Researcher: The site on this target, glucosamine-6-phosphate deaminase from Exiguobacterium sibiricum, mixes aromatic rings with acidic and basic side chains. A binder has to cover the greasy surfaces while leaving polar groups with partners or water.

The target sequence is: MKWMIVEKAEELANVSYQLLKQEIVRHPEGLTIGLATGSSPLGVYEEWRKDRVDCRHVTTVNLDEYVGLSPDHPHSYHTFMQEHLFDAVDFKESYVPIGSTADPREESDRYEALVRQLGIDIQLLGIGSNGHIAFNEPGTPFDAKTHVTKLTESTRQANQRFFDRLEDVPTEAITMGIGTIMEAKKILLVASSERKAEAIRDMMEGPATTDCPATILQRHADVMVVLDEEAASLLSDEAKRTGRAAYTNFMK

The starting minibinder, 64 residues long, is: MRNLPPAQKRVYQEFLERFKEIQPEKLERKFPDGEMTPEDQWRVQFYLAENPDDDDFEDIDDYF

Here is the predicted structure of the unmutated complex.
């Protein structure tokens, strides 16, 4: 596991995007990039839109989608991707799980097979404050494949305010499993804010446990973690020095 | 995002009303026209979803 601690918060997204861009430029024959939603990717997609790098050889696959929402629903992750990236960047092909499917378990199997056939070259990840990755909540087996999962009570309550009726609130999601994510050749994890500091410490310096799904990344051969100072605030002094030095070397 | 469902419009209206009360100068600097872009709306949405136990609109800078 390698990591960088950026000097200024605004450099978090730029450094993360430059790491993705290195892979895009290095693989003119084609590559597959795993994409995420959430607050951490927003800045990465802003940098990506500004740069106008040629992506017509790039295939994208997203981690997850709510069950029961059409792709054009204002709350869907498909709509998020359309608005922030897909409208501005011409990819070869882009895939998001189909949340409006009549059979979410069949869609999970289809998406797993698709992702395995494509092979993810680099996976962009965020991290939850409880250490979750995608919708792989604490307790998810490390070998889980793409599957339907029940949303936590806190996630359902957080979403409830965006729906007029309680029955319209998603209760499930289709998510790439931890085992599926671990098959990516490279992982790029981005985290900011002190709200992530405990999860980052546990992921990097704690034991690997299903109680903190992100800790499995300790067993991956090629992980880069990009942090601001707040997200790194609970790391050991040695880890902080190493991460700051790596950022300084990257900027040279 | 035009033509949002009423519940989603209410979330963003309540956000603006709350910060108009507690941080009017920061709100005006962030939104000089009084309007949120679709990206601003997604940032509010993700912050609320990612911090479900943090139910206080205390500092607008936490969202952006």
């Amino acid at each position: 596991m390698k990591w960088m601690i950026v000097e200024k918060a605004e450099e978090l997204a730029n450094v993360s995007y430059q790491l993705l861009k290195q892979e895009i430029v290095r693989h003119p024959e084609g590559l597959t990039i795993g994409l995420a939603t959430g607050s951490s990717p927003l800045g990465v997609y802003e940098e990506w839109r500004k740069d106008r790098v040629d992506c017509r050889h790039v295939t994208t696959v997203n981690l997850d989608e709510y069950v029961g929402l059409s792709p054009d629903h204002p709350h869907s992750y498909h709509t998020f991707m359309q608005e922030h990236l897909f409208d501005a960047v011409d990819f070869k092909e882009s895939y998001v799980p189909i949340g409006s499917t009549a059979d979410p378990r069949e869609e999970s199997d289809r998406y797993e097979a698709l992702v395995r056939q494509l092979g993810i070259d680099i996976q962009l990840l965020g991290i939850g404050s409880n250490g979750h990755i995608a919708f792989n909540e604490p307790g998810t087996p490390f070998d889980a494949k793409t599957h339907v999962t029940k949303l936590t009570e806190s996630t359902r309550q957080a979403n409830q305010r965006f729906f007029d009726r309680l029955e319209d609130v998603p209760t499930e999601a289709i998510t790439m499993g931890i085992g599926t994510i671990m098959e990516a050749k490279k992982i790029l994890l981005v985290a900011s804010s002190e709200r992530k500091a405990e999860a980052i410490r546990d992921m990097m310096e704690g034991p690997a446990t299903t109680d903190c799904p992100a800790t499995i990344l300790q067993r991956h051969a090629d992980v880069m973690v990009v942090l601001d100072e707040e997200a790194a605030s609970l790391l050991s002094d040695e880890a902080k020095r190493t991460g700051r030095a790596a950022y300084t070397n990257f900027m040279k | 995002m035009r033509n949002l469902p009423p519940a989603q419009k209410r979330v963003y209206q309540e956000f603006l009303e709350r910060f108009k009360e507690i941080q009017p100068e920061k709100l005006e600097r962030k939104f000089p026209d009084g309007e949120m872009t679709p990206e601003d709306q997604w940032r509010v949405q993700f912050y609320l979803a990612e911090n479900p136990d943090d139910d206080d609109f205390e500092d607008i800078d936490d969202y952006f």

Modeller: All the structures and effects discussed here are predictions from a structural model, plausible but unconfirmed by experiment. At the start, the binder's first helix lies against the target's Arg161 to Asp164. Its third helix reaches the target's His75, Phe80, Glu83 and His84, as well as the loop holding Gly38 and Ser39.

Researcher: What happens with Gln45 to Tyr, in the binder's third helix?

Modeller: That design is predicted to bind about as well as the start, which remains the current lead. Gln45 hydrogen bonds to the target's His75 and rests against both it and Phe162. Tyrosine keeps the packing but bonds to the target's Tyr66 and Asn159 instead. Other contacts shift too, and the gains and losses seem to cancel.

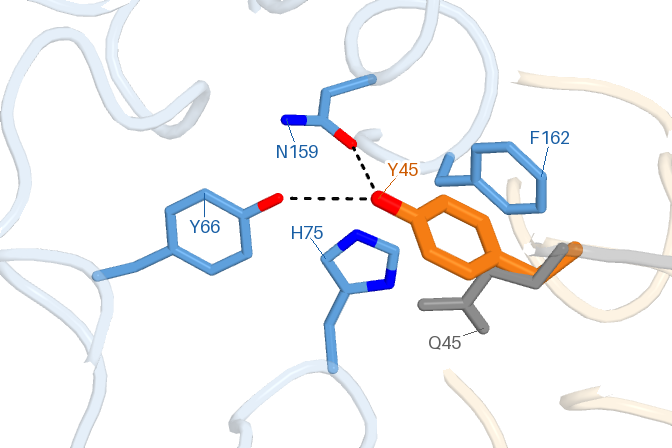
Gln45 to Tyr, with the old side chain in gray, the new one in orange, and the target's Tyr66, His75, Asn159 and Phe162 in blue. Dashes in these pictures mark polar contacts in a single prediction; the discussion ignores those that don't recur across predictions.

Researcher: And Pro6 to His together with Tyr12 to Met, both in the first helix?

Modeller: The pair is predicted to bind worse and is dropped. In the current lead, Pro6 touches the target's Asp164 and Tyr12 leans on its Phe162. The variant cannot be placed reliably, so its contacts are unknown. Losing the rigid proline or the aromatic pairing could be responsible.

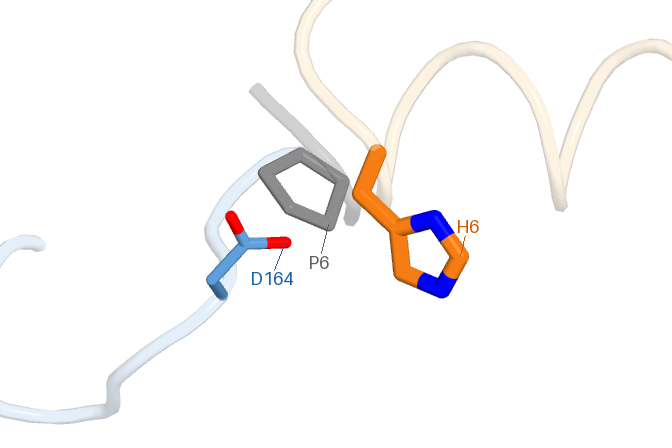
Pro6 to His, beside the target's Asp164.

Researcher: What about Asp54 to Gly, in the loop after the third helix?

Modeller: Predicted binding is worse, so aspartate stays. It forms a salt bridge with the target's Arg195. Glycine removes that charge and may loosen the loop, though there is no trustworthy structure of the new complex to check this against.

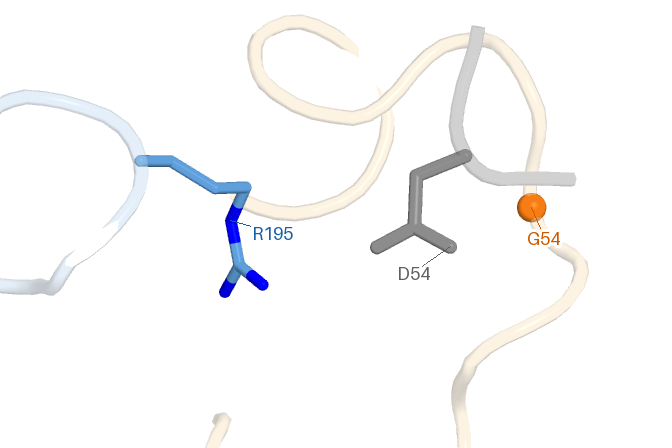
Asp54 to Gly, near the target's Arg195.

Researcher: Suppose Gln8 goes to Met in the first helix, and Pro38 to Tyr in the third.

Modeller: This design is predicted to bind better and becomes the current lead. Met8 keeps glutamine's contact with the target's Phe162 and also reaches Pro74, both suitable neighbours for a flexible, nonpolar side chain. Pro38 only grazes the target's Glu83, whereas Tyr38 lies against Glu83 and His84 and hydrogen bonds to the Glu83 backbone. Either mutation, or both, could supply the gain.

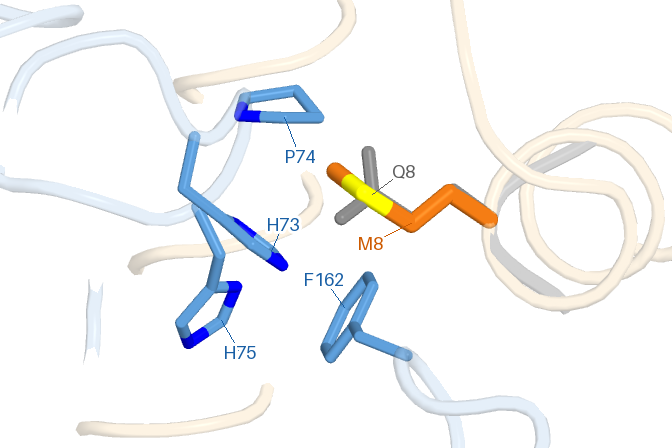
Gln8 to Met, with the target's His73, Pro74, His75 and Phe162.

Researcher: From there, how does Tyr38 to Ser with Gln45 to Phe fare?

Modeller: It is predicted to bind worse, and neither mutation is kept. Ser38 hydrogen bonds to the target's Glu83 but lacks the ring's packing on Glu83 and His84. Phe45 still sits against the target's His75 and Phe162, without the hydrogen bond to His75. Each position gives something up, so the blame cannot be assigned.

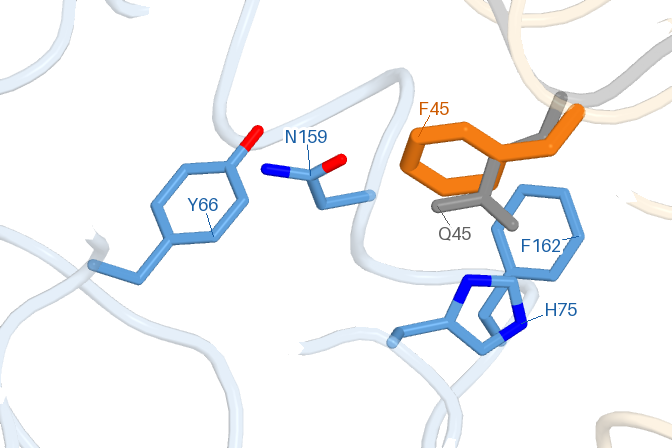
Gln45 to Phe, among the target's Tyr66, His75, Asn159 and Phe162.

Researcher: What does Ala49 to Met do, further along the third helix?

Modeller: Predicted binding is essentially unchanged, and the current lead stands. Alanine hardly reaches the target's Ala158, while methionine settles against it and Phe162. However, the binder's Tyr12 loses contact with that phenylalanine, and its Leu48 and Asp56 let go of the target's Arg161, which may offset the added packing.

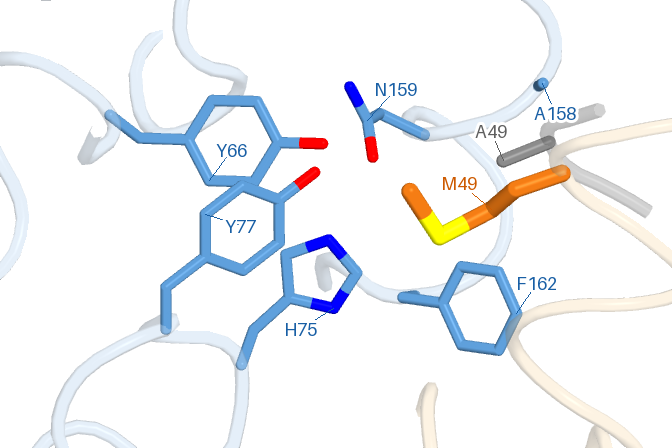
Ala49 to Met, with target residues including Ala158, Asn159 and Phe162.

Researcher: And its neighbour, Glu50 to Asn?

Modeller: That one is predicted to bind worse and is set aside. Glu50 hydrogen bonds to the backbone and side chain of the target's Ser39. The shorter, neutral asparagine finds no lasting partner. The binder's Tyr38 also loses part of its hold, and its Asp54 loses the salt bridge to the target's Arg195, so the cost may not be purely local.

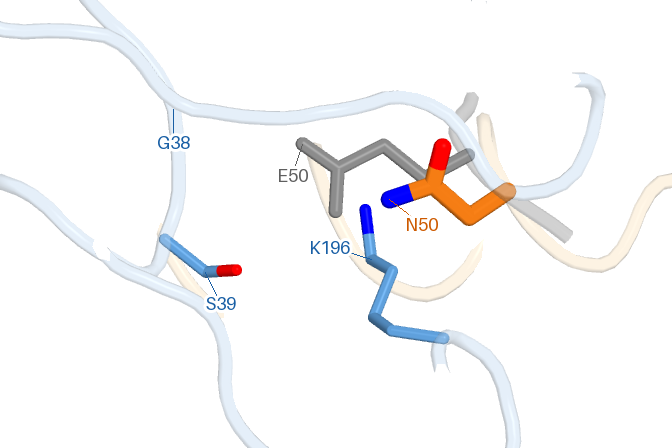
Glu50 to Asn, with the target's Gly38, Ser39 and Lys196.

Researcher: How about Gln45 to Arg?

Modeller: The design is predicted to bind far worse, so glutamine stays. No dependable arrangement of the complex emerges. My inference is that the space by the target's His75 and Phe162 accepts neutral glutamine or tyrosine but poorly accommodates a positive charge. Bulk alone is an unlikely reason, since tyrosine fits.

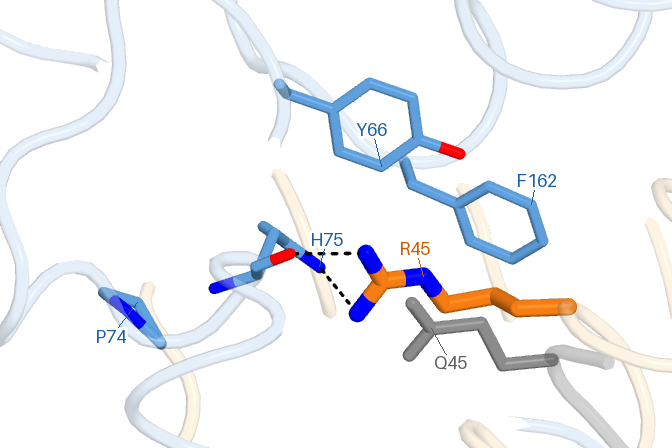
Gln45 to Arg, with the target's Tyr66, Pro74, His75 and Phe162.

Researcher: What comes of Val11 to Leu in the first helix, plus Asp56 to Ser in the loop after the third?

Modeller: Together they are predicted to bind far worse, and both are discarded. Leu11 touches the target's Arg161 and Phe162 just as valine does, but Ser56 gives up aspartate's salt bridge to Arg161. The binder's Ala7 also leaves the target's Asp164, and Met8 leaves the target's Pro74, while the binder's Glu50 picks up new partners. That suggests the binder shifts, though either mutation could cause it.

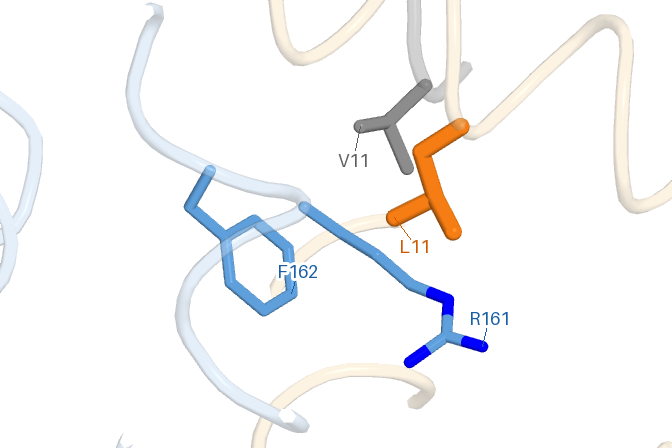
Val11 to Leu, beside the target's Arg161 and Phe162.

Researcher: Take the binder's Glu39 to Ser, early in the third helix.

Modeller: This is predicted to bind better, and it becomes the current lead. Glu39 makes a salt bridge with the target's Arg49 but also sits close to its Glu46, a like charge. Serine gives up both and hydrogen bonds to the target's His84. A small, neutral, polar group apparently suits this spot better than a salt bridge that comes with repulsion.

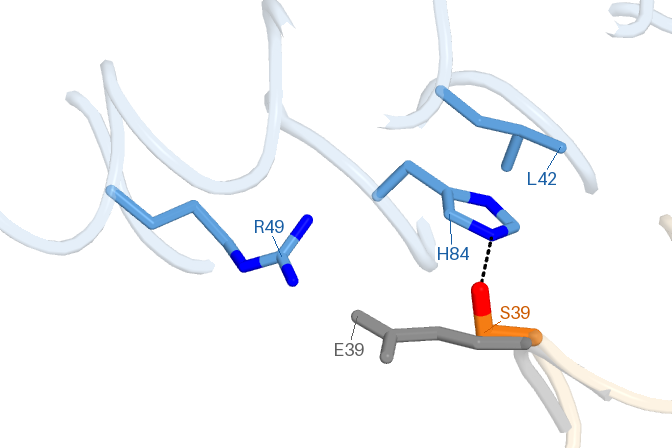
The binder's Glu39 to Ser, with the target's Leu42, Arg49 and His84.

Researcher: What about Phe46 to Ile, in the same helix?

Modeller: Binding is predicted to be worse, so phenylalanine is retained. Its ring covers the target's Thr37, Gly38, Ser39 and Phe80. Isoleucine no longer reaches Thr37, and the binder's Asp56 loses its salt bridge to the target's Arg161. A broad, flat ring probably fits this surface better than a short, branched chain.

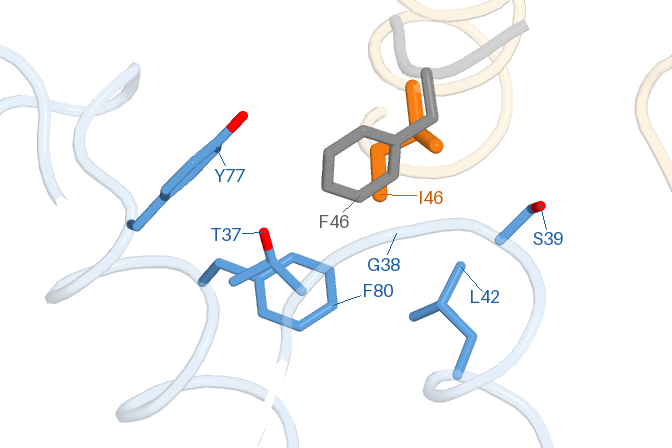
Phe46 to Ile, with target residues including Thr37, Gly38, Ser39 and Phe80.

Researcher: And Arg18 to Glu in the first helix, combined with Tyr38 to Ser?

Modeller: That combination is predicted to bind far worse and is not carried forward. Its placement on the target is uncertain. Serine removes the ring that lies on the target's Glu83 and His84. Arg18 has no stable target partner, but reversing its charge could still disturb the binder's fold or long-range attraction. Both designs containing Ser38 fare poorly, although neither isolates it.

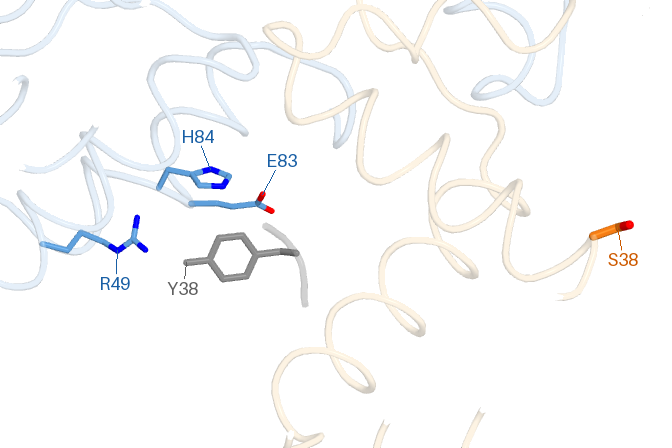
Tyr38 to Ser, overlaid on the earlier design's pose, with the target's Arg49, Glu83 and His84.

Researcher: What if the binder's Ser39 goes to Leu?

Modeller: The design is predicted to bind far worse, leaving the current lead in place. Leucine cannot make serine's hydrogen bond to the target's His84, and it brings nonpolar bulk close to charged residues. Crowding is plausible, but no reliable bound structure is available to show it.

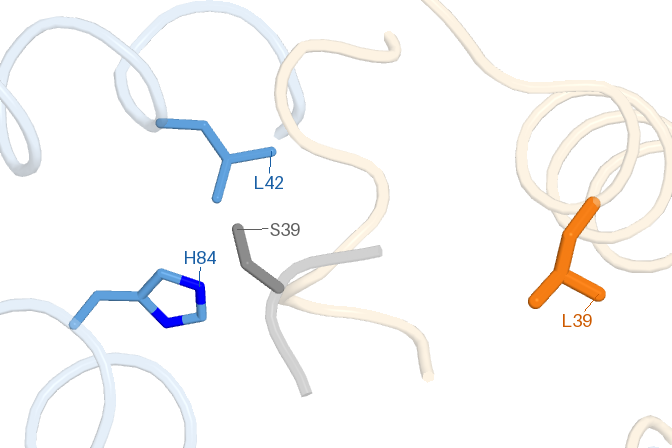
The binder's Ser39 to Leu, overlaid on the earlier design's pose, with the target's Leu42 and His84.

Researcher: And Ser39 to Asn, at that same binder position?

Modeller: It is predicted to bind worse, so serine stays. Asparagine keeps the hydrogen bond to the target's His84, so the contacts don't explain the difference. A preference for small size would fit serine outperforming glutamate, leucine and asparagine.

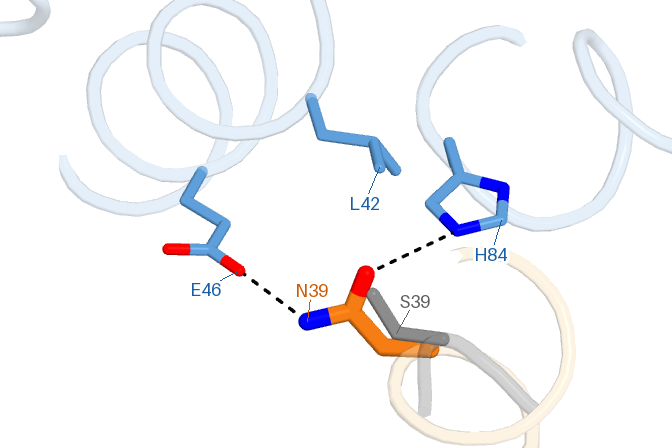
The binder's Ser39 to Asn, with the target's Leu42, Glu46 and His84.

Researcher: How does Ala49 to Met do alongside Glu50 to Asp?

Modeller: This design is predicted to bind better and takes over as the current lead. Met49 rests on the target's Ala158, which alanine only brushes. Asp50 gives up glutamate's hydrogen bonds to the target's Ser39 and scarcely meets Arg195. The binder's tail changes partners: Asp54 and Asp56 lose their salt bridges, while Asp59 meets the target's Arg195 and Asp62 hydrogen bonds to the target's Ser193. The binder's Leu48 also gains contact with the target's Phe162.

Met49 alone makes no clear difference in an earlier lead, which points to Asp50 or the combination. Since aspartate and asparagine both lose the bonds to the target's Ser39, keeping the negative charge may matter more than keeping those bonds.

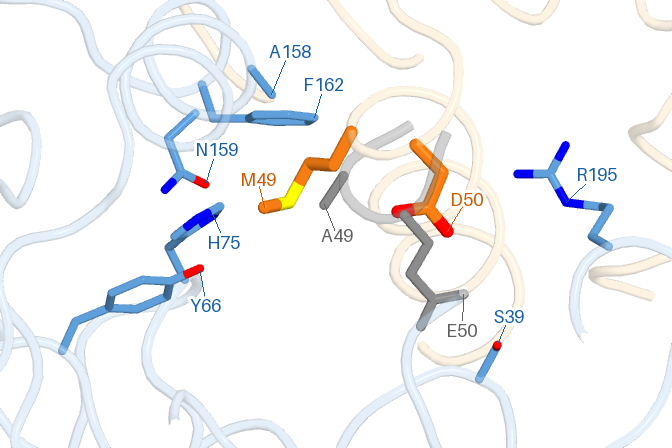
Ala49 to Met and Glu50 to Asp, with target residues including Ser39, Ala158, Phe162 and Arg195.

Researcher: Which design comes out best overall?

Modeller: That last one, which is predicted to bind far better than the start, with a confidently modelled interface. It carries Gln8 to Met, Pro38 to Tyr, Glu39 to Ser, Ala49 to Met and Glu50 to Asp.

Its sequence is: MRNLPPAMKRVYQEFLERFKEIQPEKLERKFPDGEMTYSDQWRVQFYLMDNPDDDDFEDIDDYF

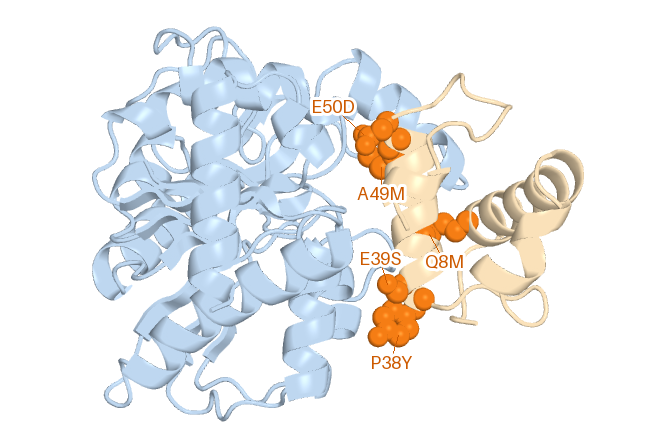
The final complex, with the target in pale blue, the binder in pale orange, and side chains that differ from the start as orange spheres.

Researcher: So what does this target want from a binder?

Modeller: The predictions favor nonpolar cover for the target's Phe162, supplied by the binder's Met8, Val11, Tyr12 and Leu48, with Met49 nearby on the target's Ala158. They favor aromatic rings along the third helix: Tyr38 against the target's Glu83 and His84, and Phe46 against its Gly38, Ser39 and Phe80. The binder's Trp42 makes broad contact between them, though no design varies it.

Among the binder's polar positions, they favor a small hydrogen-bonding residue at 39, neutral glutamine or tyrosine at 45, probably an acid at 50, and an acidic tail within reach of the target's Arg195. They argue against larger side chains at 39, arginine at 45, isoleucine at 46, asparagine at 50 and glycine at 54, and, less directly, against removing the ring at 38.